# Fitting a nanobody to a HIRAN domain protein

Our target was a HIRAN domain-containing protein from Micrococcaceae, possibly a single domain of it: MKSYRAGYVSAESAKEHLVPGPDGRPPLRLVSSNNGLDLALPSGQLVDYKTLALRHFSIFAFRVVGTGYYDDEDKPRRFRNGQRLGILREPGNEYDPNAVALTAGRPAAKIGYVNKQRAKWVAEMLDSGQELSAIVIQTKSSPRALITTPEMLEYLQRD

Our starting binder was a nanobody of 122 residues: QVQLVESGGGSVQAGGSLRLSCAASGSTSGITDTGWYRQAPGKQRELVAAIFPGNSTLYADFVKGRFTISRDNAKNTVYLQMNSLKPEDTAVYYCKAFQPLGGRPDIFRSYWGQGTQVTVSS

Co-folded model of the target and the binder:
Amino acid sequence: MKSYRAGYVSAESAKEHLVPGPDGRPPLRLVSSNNGLDLALPSGQLVDYKTLALRHFSIFAFRVVGTGYYDDEDKPRRFRNGQRLGILREPGNEYDPNAVALTAGRPAAKIGYVNKQRAKWVAEMLDSGQELSAIVIQTKSSPRALITTPEMLEYLQRD
Amino acid sequence: QVQLVESGGGSVQAGGSLRLSCAASGSTSGITDTGWYRQAPGKQRELVAAIFPGNSTLYADFVKGRFTISRDNAKNTVYLQMNSLKPEDTAVYYCKAFQPLGGRPDIFRSYWGQGTQVTVSS
Repeated sequence: MKSYRAGYVSAESAKEHLVPGPDGRPPLRLVSSNNGLDLALPSGQLVDYKTLALRHFSIFAFRVVGTGYYDDEDKPRRFRNGQRLGILREPGNEYDPNAVALTAGRPAAKIGYVNKQRAKWVAEMLDSGQELSAIVIQTKSSPRALITTPEMLEYLQRD
Repeated sequence: QVQLVESGGGSVQAGGSLRLSCAASGSTSGITDTGWYRQAPGKQRELVAAIFPGNSTLYADFVKGRFTISRDNAKNTVYLQMNSLKPEDTAVYYCKAFQPLGGRPDIFRSYWGQGTQVTVSS
């Protein structure tokens, strides 16, 4: 894994760095940083997960919510960066028909949800037949995950 | 609330040109960025070009200057001008647009068009 350089490309210039190569993929890799996992360019500069162009490659980051509800108060669930999460669409959820649950462990157990405001959009992708994969990218008190296609995730995790 | 309709597809000989249109209708206020994608048989859908607020653009490397994305805001239409077409460009072409929800720029809905077939004969 290539060492990163401090500093993010500016929001205004970020899309100029995301030109897809011959394989149709942006020149990005996941790298370890002090904040967990970040998206790095070949230069070592980082691309903020909020960059609008990323959604054209189905790369999305979101906060995992409801984790305290599914934790044992005596044994809080521990996440690690890069941990794969299962994605469970819950169209019959009595509180939110757009609910998208996240699972971890064997046997798989629900650990939380995609944030409600973003859940509608993720649900629409899943309901249209889009395959998605998720990993943990930040583990501190408000865990964050990246959702993307399985193929893009494999690509982003390449050496 | 937003409907996207692609048009302009068809069959052409290699070296020919086509112009695709992606017309948006309905509650189109606030649509920000729009992308053209394509999907060939047996392949994954891939980004061809995108246009952003301020008319900056992003092109896939395989475009190599042959395609141009543009926007006519008065008509709520995004175009893809496709020149020097090759048999490898044969695919269903889709447009996708993003629209912010609830006043938060990182919360949005996206819409796909139904697709238009482009066939390039050798």

Let's begin with the site, numbering each chain sequentially rather than by an antibody scheme. At its centre stood the target's helical residues Arg55 and His56, met by the binder's Thr32 and Asp33 in CDR1, Tyr37 in the framework and Phe98 in CDR3. On one side, CDR2 and the nearby framework reached target Lys15, Val19 and Pro20. On the other, CDR3 lay against target Gln117, Arg118, Lys120, Trp121 and Glu124.

Every structure here was computed, and every binding outcome is a prediction drawn from those models, not a measurement. Each variant was built on and compared with the best design so far, which I'll call the reference. Substitutions were always in the binder.

## 1. p.Thr34Val + p.Asp106Phe

Thr34, in CDR1, only grazed target His56, while Asp106, in CDR3, held target Arg118 through a salt bridge and a backbone hydrogen bond. The computed binding call for this pair was a loss, so the starting design stayed. The variant had no reliable pose. Removing the salt bridge may have hurt, but we can't separate the two substitutions.

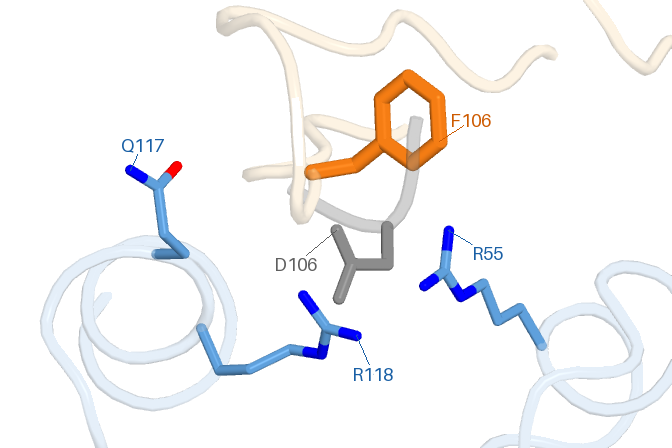
Here is p.Asp106Phe near target Arg55, Gln117 and Arg118, with the old side chain gray, the new one orange and target residues blue. Here and below, any dashes link polar atoms that lie close in one sampled model; the discussion ignores those that don't recur across predictions.

## 2. p.Phe52Glu + p.Phe108Tyr

Phe52, in CDR2, rested against target Lys15, Leu52, Ala53 and His56, and Phe108, in CDR3, against target Arg55 and Trp121. This mutant was predicted to bind far less avidly than the reference. It could not be placed with confidence. Either a charge in place of one ring or a hydroxyl added to the other could have spoiled the packing.

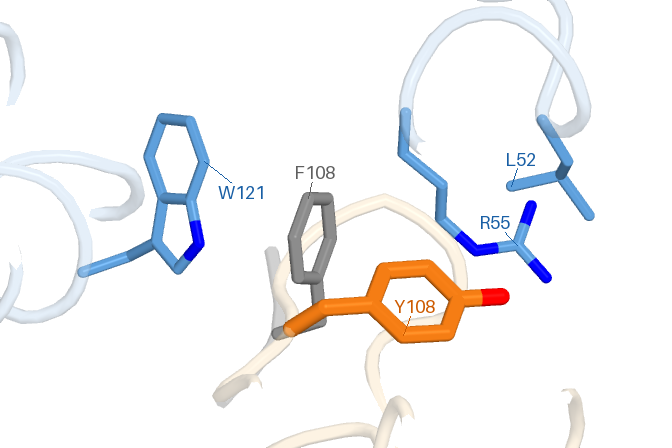
This is p.Phe108Tyr with target Leu52, Arg55 and Trp121.

## 3. p.Thr32Ser + p.Ile107Tyr

Thr32 hydrogen-bonded to target Arg55, and Ile107, in CDR3, leaned on target Gln117. In this variant, the modelled bond with the target was stronger, and it became the reference. Ser32 lost the hydrogen bond and merely brushed target Leu52 and Arg55, while Tyr107 kept the contact with target Gln117. Those contacts don't explain the gain.

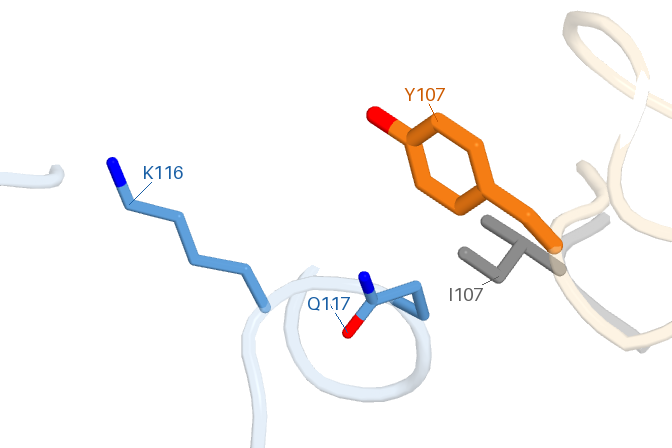
We see p.Ile107Tyr beside target Lys116 and Gln117.

## 4. p.Asp106Phe

In the new reference, Asp106 made just the backbone hydrogen bond to target Arg118. The predicted binding call for phenylalanine here was a large loss. No dependable pose emerged. Perhaps CDR3, in this particular background, could not accommodate a bulky ring in place of a small acid.

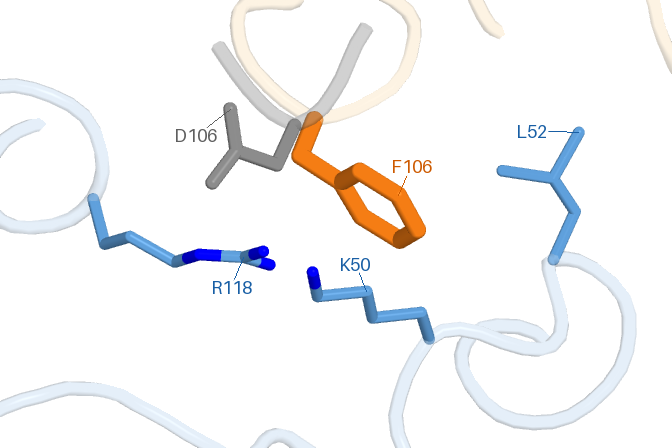
Here p.Asp106Phe appears with target Lys50, Leu52 and Arg118.

## 5. p.Asp33Val

Back at the centre, Asp33 formed a salt bridge with target Arg55 and a hydrogen bond with target His56. The valine mutant was expected to bind much less avidly than the reference. Its placement was uncertain, but the chemistry suggests a reason: a valine side chain can make neither interaction.

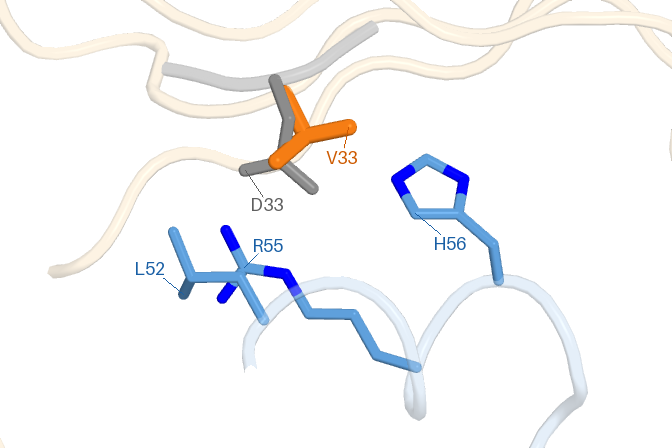
This is p.Asp33Val, laid onto the earlier pose, with target Leu52, Arg55 and His56.

## 6. p.Gly54Glu

Gly54, in CDR2, had no consistent contact with the target. In the glutamate variant, the predicted bond was stronger than in the reference, and the substitution was carried forward. Glu54 formed a salt bridge with target Lys15. Some packing disappeared, between binder Phe52 and target Leu52, binder Ser56 and target Lys15, and binder Leu58 and target Phe57. The new charge pair apparently outweighed that cost.

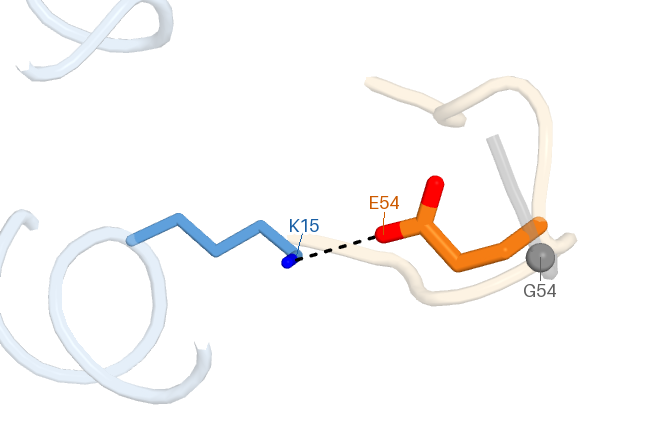
We see p.Gly54Glu with target Lys15.

## 7. p.Asp33Glu + p.Leu58Tyr

Asp33 still engaged target Arg55 and His56, while Leu58, in CDR2, nestled against target Leu18 and Val19. The computed call for this pair was a large loss of binding. There was no trustworthy pose to inspect. Glutamate preserved the charge, so its extra length, the tyrosine's bulk, or both may have been the trouble.

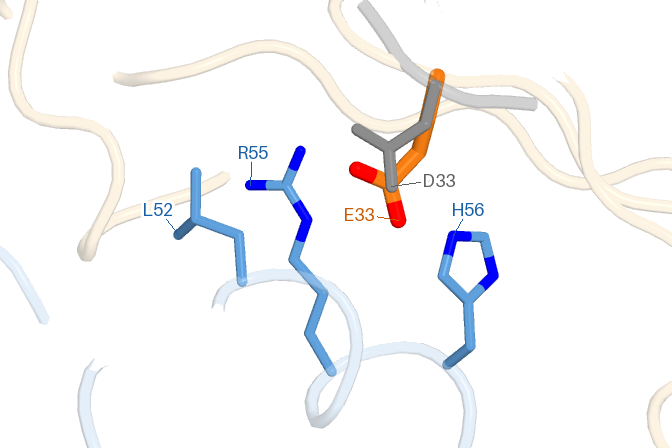
Here is p.Asp33Glu, laid onto the earlier pose, with target Leu52, Arg55 and His56.

## 8. p.Tyr107Ile

Tyr107 now lay against target Gln117 and Lys120, and this substitution restored the original isoleucine. The mutant was predicted to bind about as well as the reference, which kept its tyrosine. Ile107 touched target Gln117 alone, suggesting that the ring's extra reach was worth little in this background.

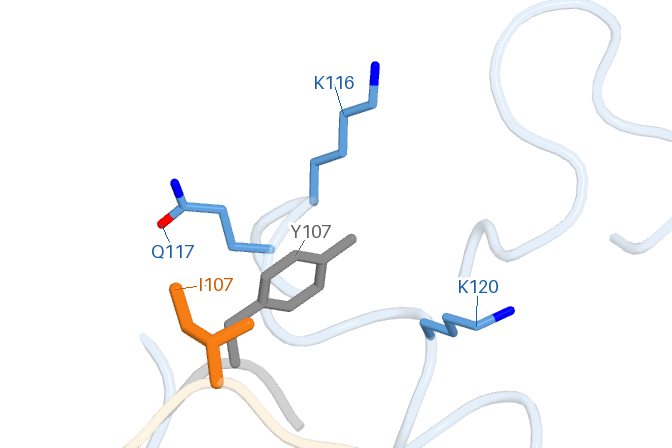
This is p.Tyr107Ile with target Lys116, Gln117 and Lys120.

## 9. p.Tyr107Ile + p.Phe108Gln

The same reversion, beside target Gln117 and Lys120, came with a change to Phe108, which sat against target Arg55, Phe60 and Trp121. In this variant, the modelled bond was far weaker than in the reference. No convincing pose was found. Because the reversion alone had been about neutral, suspicion falls on Gln108: a flexible amide is probably a poor stand-in for a ring among aromatic neighbours.

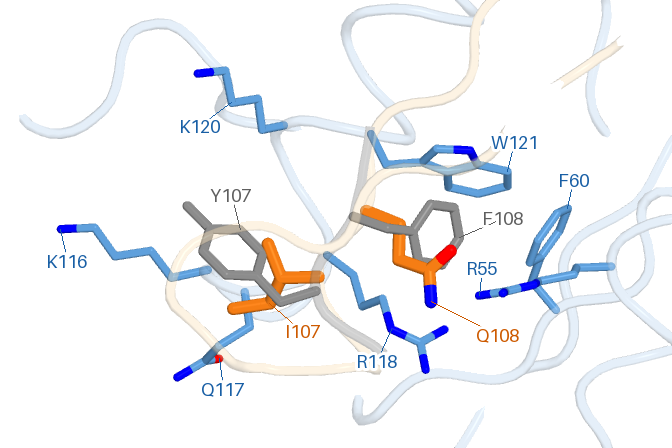
We see p.Tyr107Ile + p.Phe108Gln with target residues including Arg55, Phe60, Gln117 and Trp121.

## 10. p.Ser32Thr + p.Pro100Ala

Ser32 scarcely reached target Arg55, and Pro100, in CDR3, had no lasting target contact. The predicted binding call for the pair was a gain, and both entered the reference. Thr32 recovered its hydrogen bond to target Arg55. Ala100 found no steady partner, but binder Ser110 gained a hydrogen bond to target Trp121. Removing proline may have let the loop settle differently, though neither substitution can claim the credit alone.

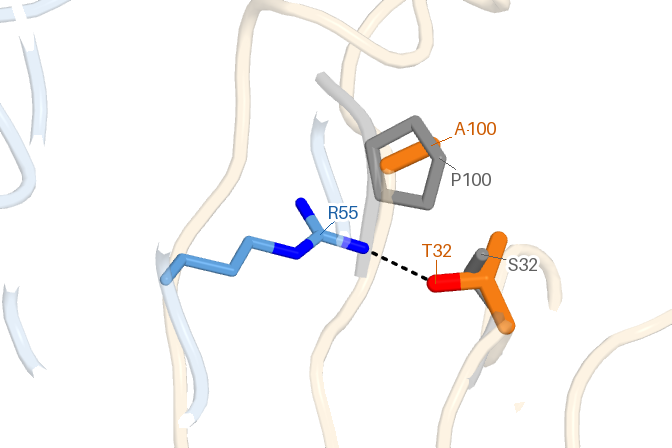
Here is p.Ser32Thr + p.Pro100Ala with target Arg55.

## 11. p.Ser56His

Ser56, in CDR2, made only glancing contact with target Lys15. The histidine mutant was expected to bind far less avidly than the reference. His56 pressed against that lysine, and binder Glu54 lost its salt bridge to it. Binder Phe52 regained target Leu52, but binder Leu58 and Phe108 lost their packing against target Leu18 and Arg55, respectively. The larger side chain probably displaced better interactions than it supplied.

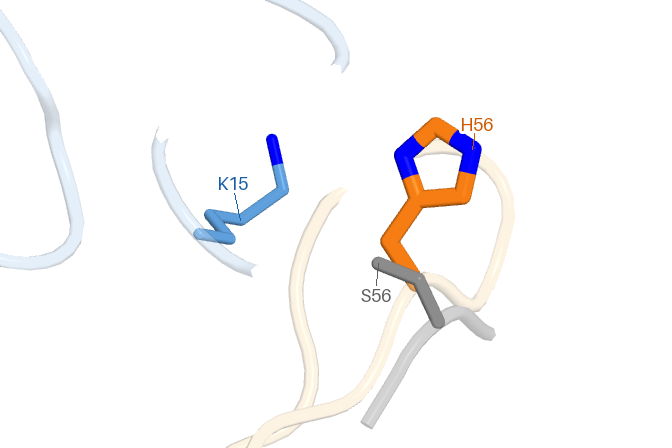
This is p.Ser56His beside target Lys15.

## 12. p.Arg104Gln + p.Asp106Pro

In CDR3, Arg104 skimmed target Gln117, and Asp106 made its backbone hydrogen bond to target Arg118. In this variant, the computed bond with the target was much weaker than in the reference. The pose was unresolved. Proline restricts the backbone and lacks an amide hydrogen, so it may have distorted the loop, although Gln104 could have contributed.

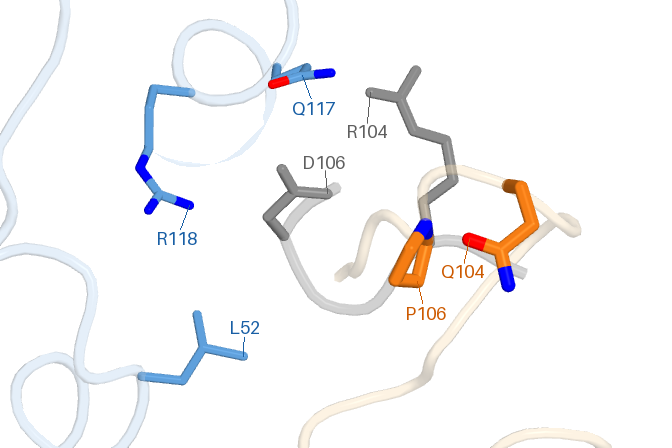
We see p.Arg104Gln + p.Asp106Pro, laid onto the earlier pose, with target Leu52, Gln117 and Arg118.

## 13. p.Tyr59Ile + p.Ser110Arg

Tyr59, in CDR2, lightly touched target Val19 and Pro20, while Ser110, in CDR3, hydrogen-bonded to target Trp121. The modelled binding call was a large loss. Ile59 just brushed target Val19, and binder Ser56 gained packing against target Lys15. Arg110 lay along target Trp121 and Met125 without the hydrogen bond. That trade may have been costly, but the missing ring at binder position 59 is also a candidate.

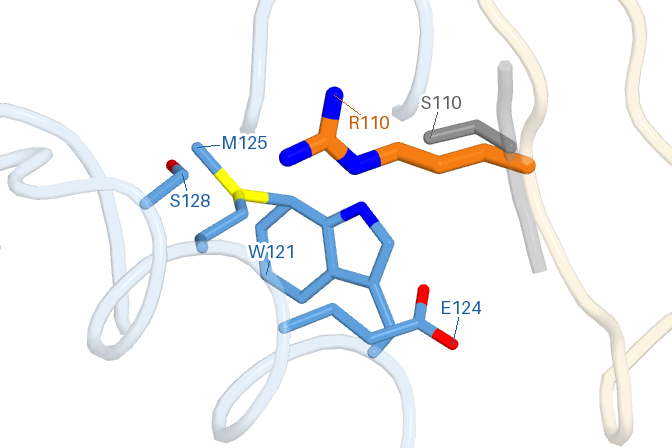
Here is p.Ser110Arg with target Trp121, Glu124, Met125 and Ser128.

## 14. p.Asp106Phe

We've met this substitution before, and Asp106 still had its backbone hydrogen bond to target Arg118. The mutant was predicted to bind more avidly than the reference, and replaced it. Phe106 settled against target Lys50, Leu52 and Arg118, where leucine and the long aliphatic stems of the basic residues could suit a ring.

Why the reversal? Since variant 4, the binder had acquired Glu54 and Ala100 and recovered Thr32. A loop freed of Pro100 might have accepted the ring more readily, but no variant isolated that effect.

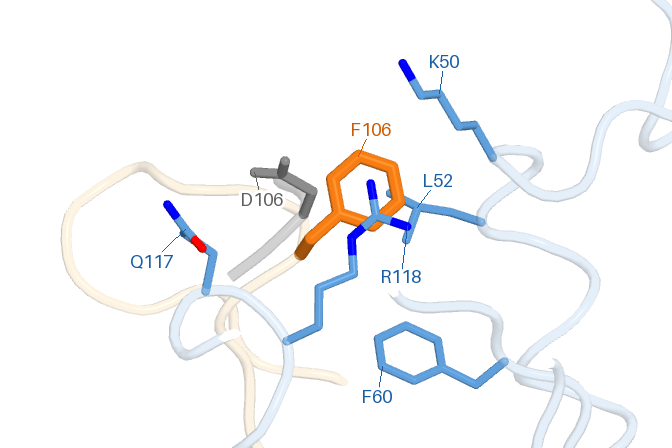
This is p.Asp106Phe with target Lys50, Leu52, Phe60, Gln117 and Arg118.

## 15. p.Leu58Tyr

Leu58 remained tucked against target Leu18 and Val19. In the tyrosine variant, the predicted bond was far weaker than in the reference. No reliable pose resulted, possibly because the longer, rigid side chain didn't fit this hydrophobic patch. Notice that this substitution might account for variant 7, leaving the effect of Glu33 unknown.

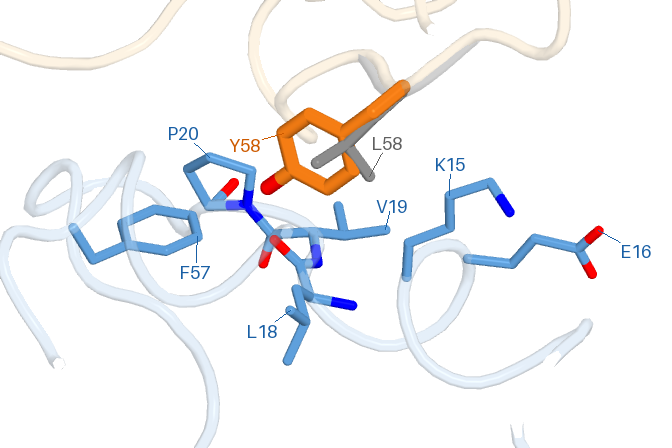
We see p.Leu58Tyr, laid onto the earlier pose, with target residues including Leu18, Val19 and Phe57.

## 16. p.Ser56Glu + p.Phe106Asp

Ser56 hardly touched target Lys15, whereas Phe106 rested on target Lys50, Leu52 and Arg118. The computed binding call for the pair was a large loss.

Glu56 packed against target Lys15 and formed a salt bridge with it, but binder Glu54 lost its own. Asp106 exchanged the ring's packing for the old backbone hydrogen bond. Binder Leu47 and Phe52 gained contacts around target His56, while binder Phe98 and Phe108 lost theirs with target Trp121 and Arg55, respectively. Plausibly, the variant merely swapped one salt bridge for another while giving up useful CDR3 packing.

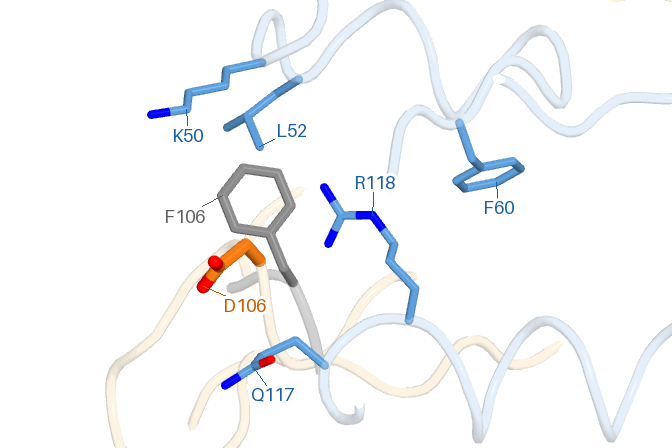
Here is p.Phe106Asp with target Lys50, Leu52, Phe60, Gln117 and Arg118.

## 17. p.Phe106Asp + p.Tyr107Gly

Phe106 covered target Lys50, Leu52 and Arg118, and Tyr107 leaned on target Lys120. This mutant was expected to bind much less avidly than the reference. Asp106 lay against target Gln117 and Arg118, and Gly107 only grazed that glutamine. Binder Asp33, Leu47 and Ala50 gained packing against target His56, but binder Phe108 lost its contact with target Arg55. Removing both rings probably left the loop with less contact surface and more flexibility.

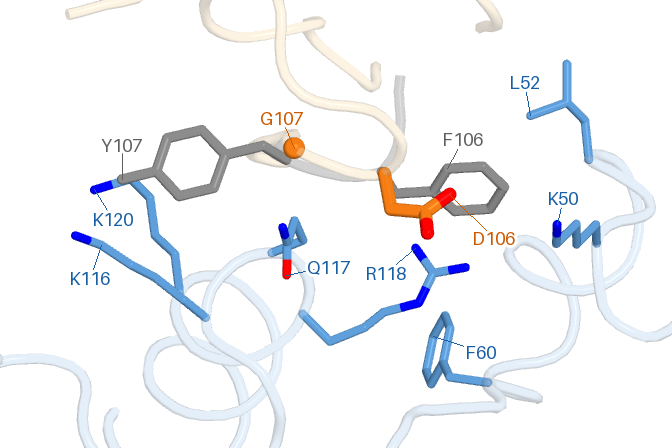
This is p.Phe106Asp + p.Tyr107Gly with target residues including Lys50, Leu52, Gln117, Arg118 and Lys120.

## What this target wants from a binder

The best design overall was variant 14: QVQLVESGGGSVQAGGSLRLSCAASGSTSGITDTGWYRQAPGKQRELVAAIFPENSTLYADFVKGRFTISRDNAKNTVYLQMNSLKPEDTAVYYCKAFQALGGRPFYFRSYWGQGTQVTVSS

It carried p.Gly54Glu + p.Pro100Ala + p.Asp106Phe + p.Ile107Tyr, had a confidently modelled interface, and was predicted to bind far better than the start.

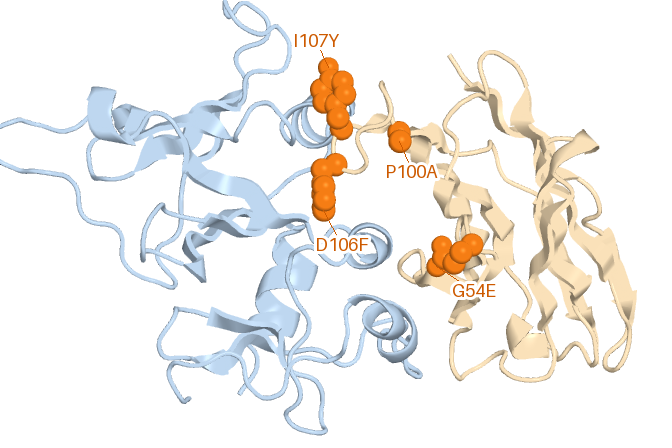
The whole final complex shows the target in pale blue, the binder in pale orange and side chains that differ from the start as orange spheres.

So what should you take away? At the centre, the predictions favored polar partners for target Arg55 and His56, supplied by binder Thr32, Asp33 and Tyr37. Beside them, binder Phe98 and Phe108 laid aromatic rings against target Arg55 and Trp121. Binder Tyr37 and Phe98 were never varied, so their importance rests on contacts alone, as does that of framework Leu47, Ala60 and Asp61 around target Pro20.

In CDR2, the predictions favored an acid at position 54 for target Lys15, a small serine at 56, phenylalanine at 52, and leucine at 58 for target Leu18 and Val19. In CDR3, they favored tyrosine or isoleucine at 107 and a serine at 110 that hydrogen-bonded to target Trp121. Phenylalanine at 106 helped only in the design that already carried Thr32, Glu54 and Ala100, so a rejected substitution can deserve another look when its background changes.

As for what to avoid in the binder, the predictions argued against valine at 33, histidine at 56, tyrosine at 58 and, very probably, glutamine at 108. Glutamate at 52 or 56, proline at 106, glycine at 107 and arginine at 110 were disfavored only in pairs, so those warnings are softer. Throughout, be wary of a new contact that takes a partner away from an existing salt bridge.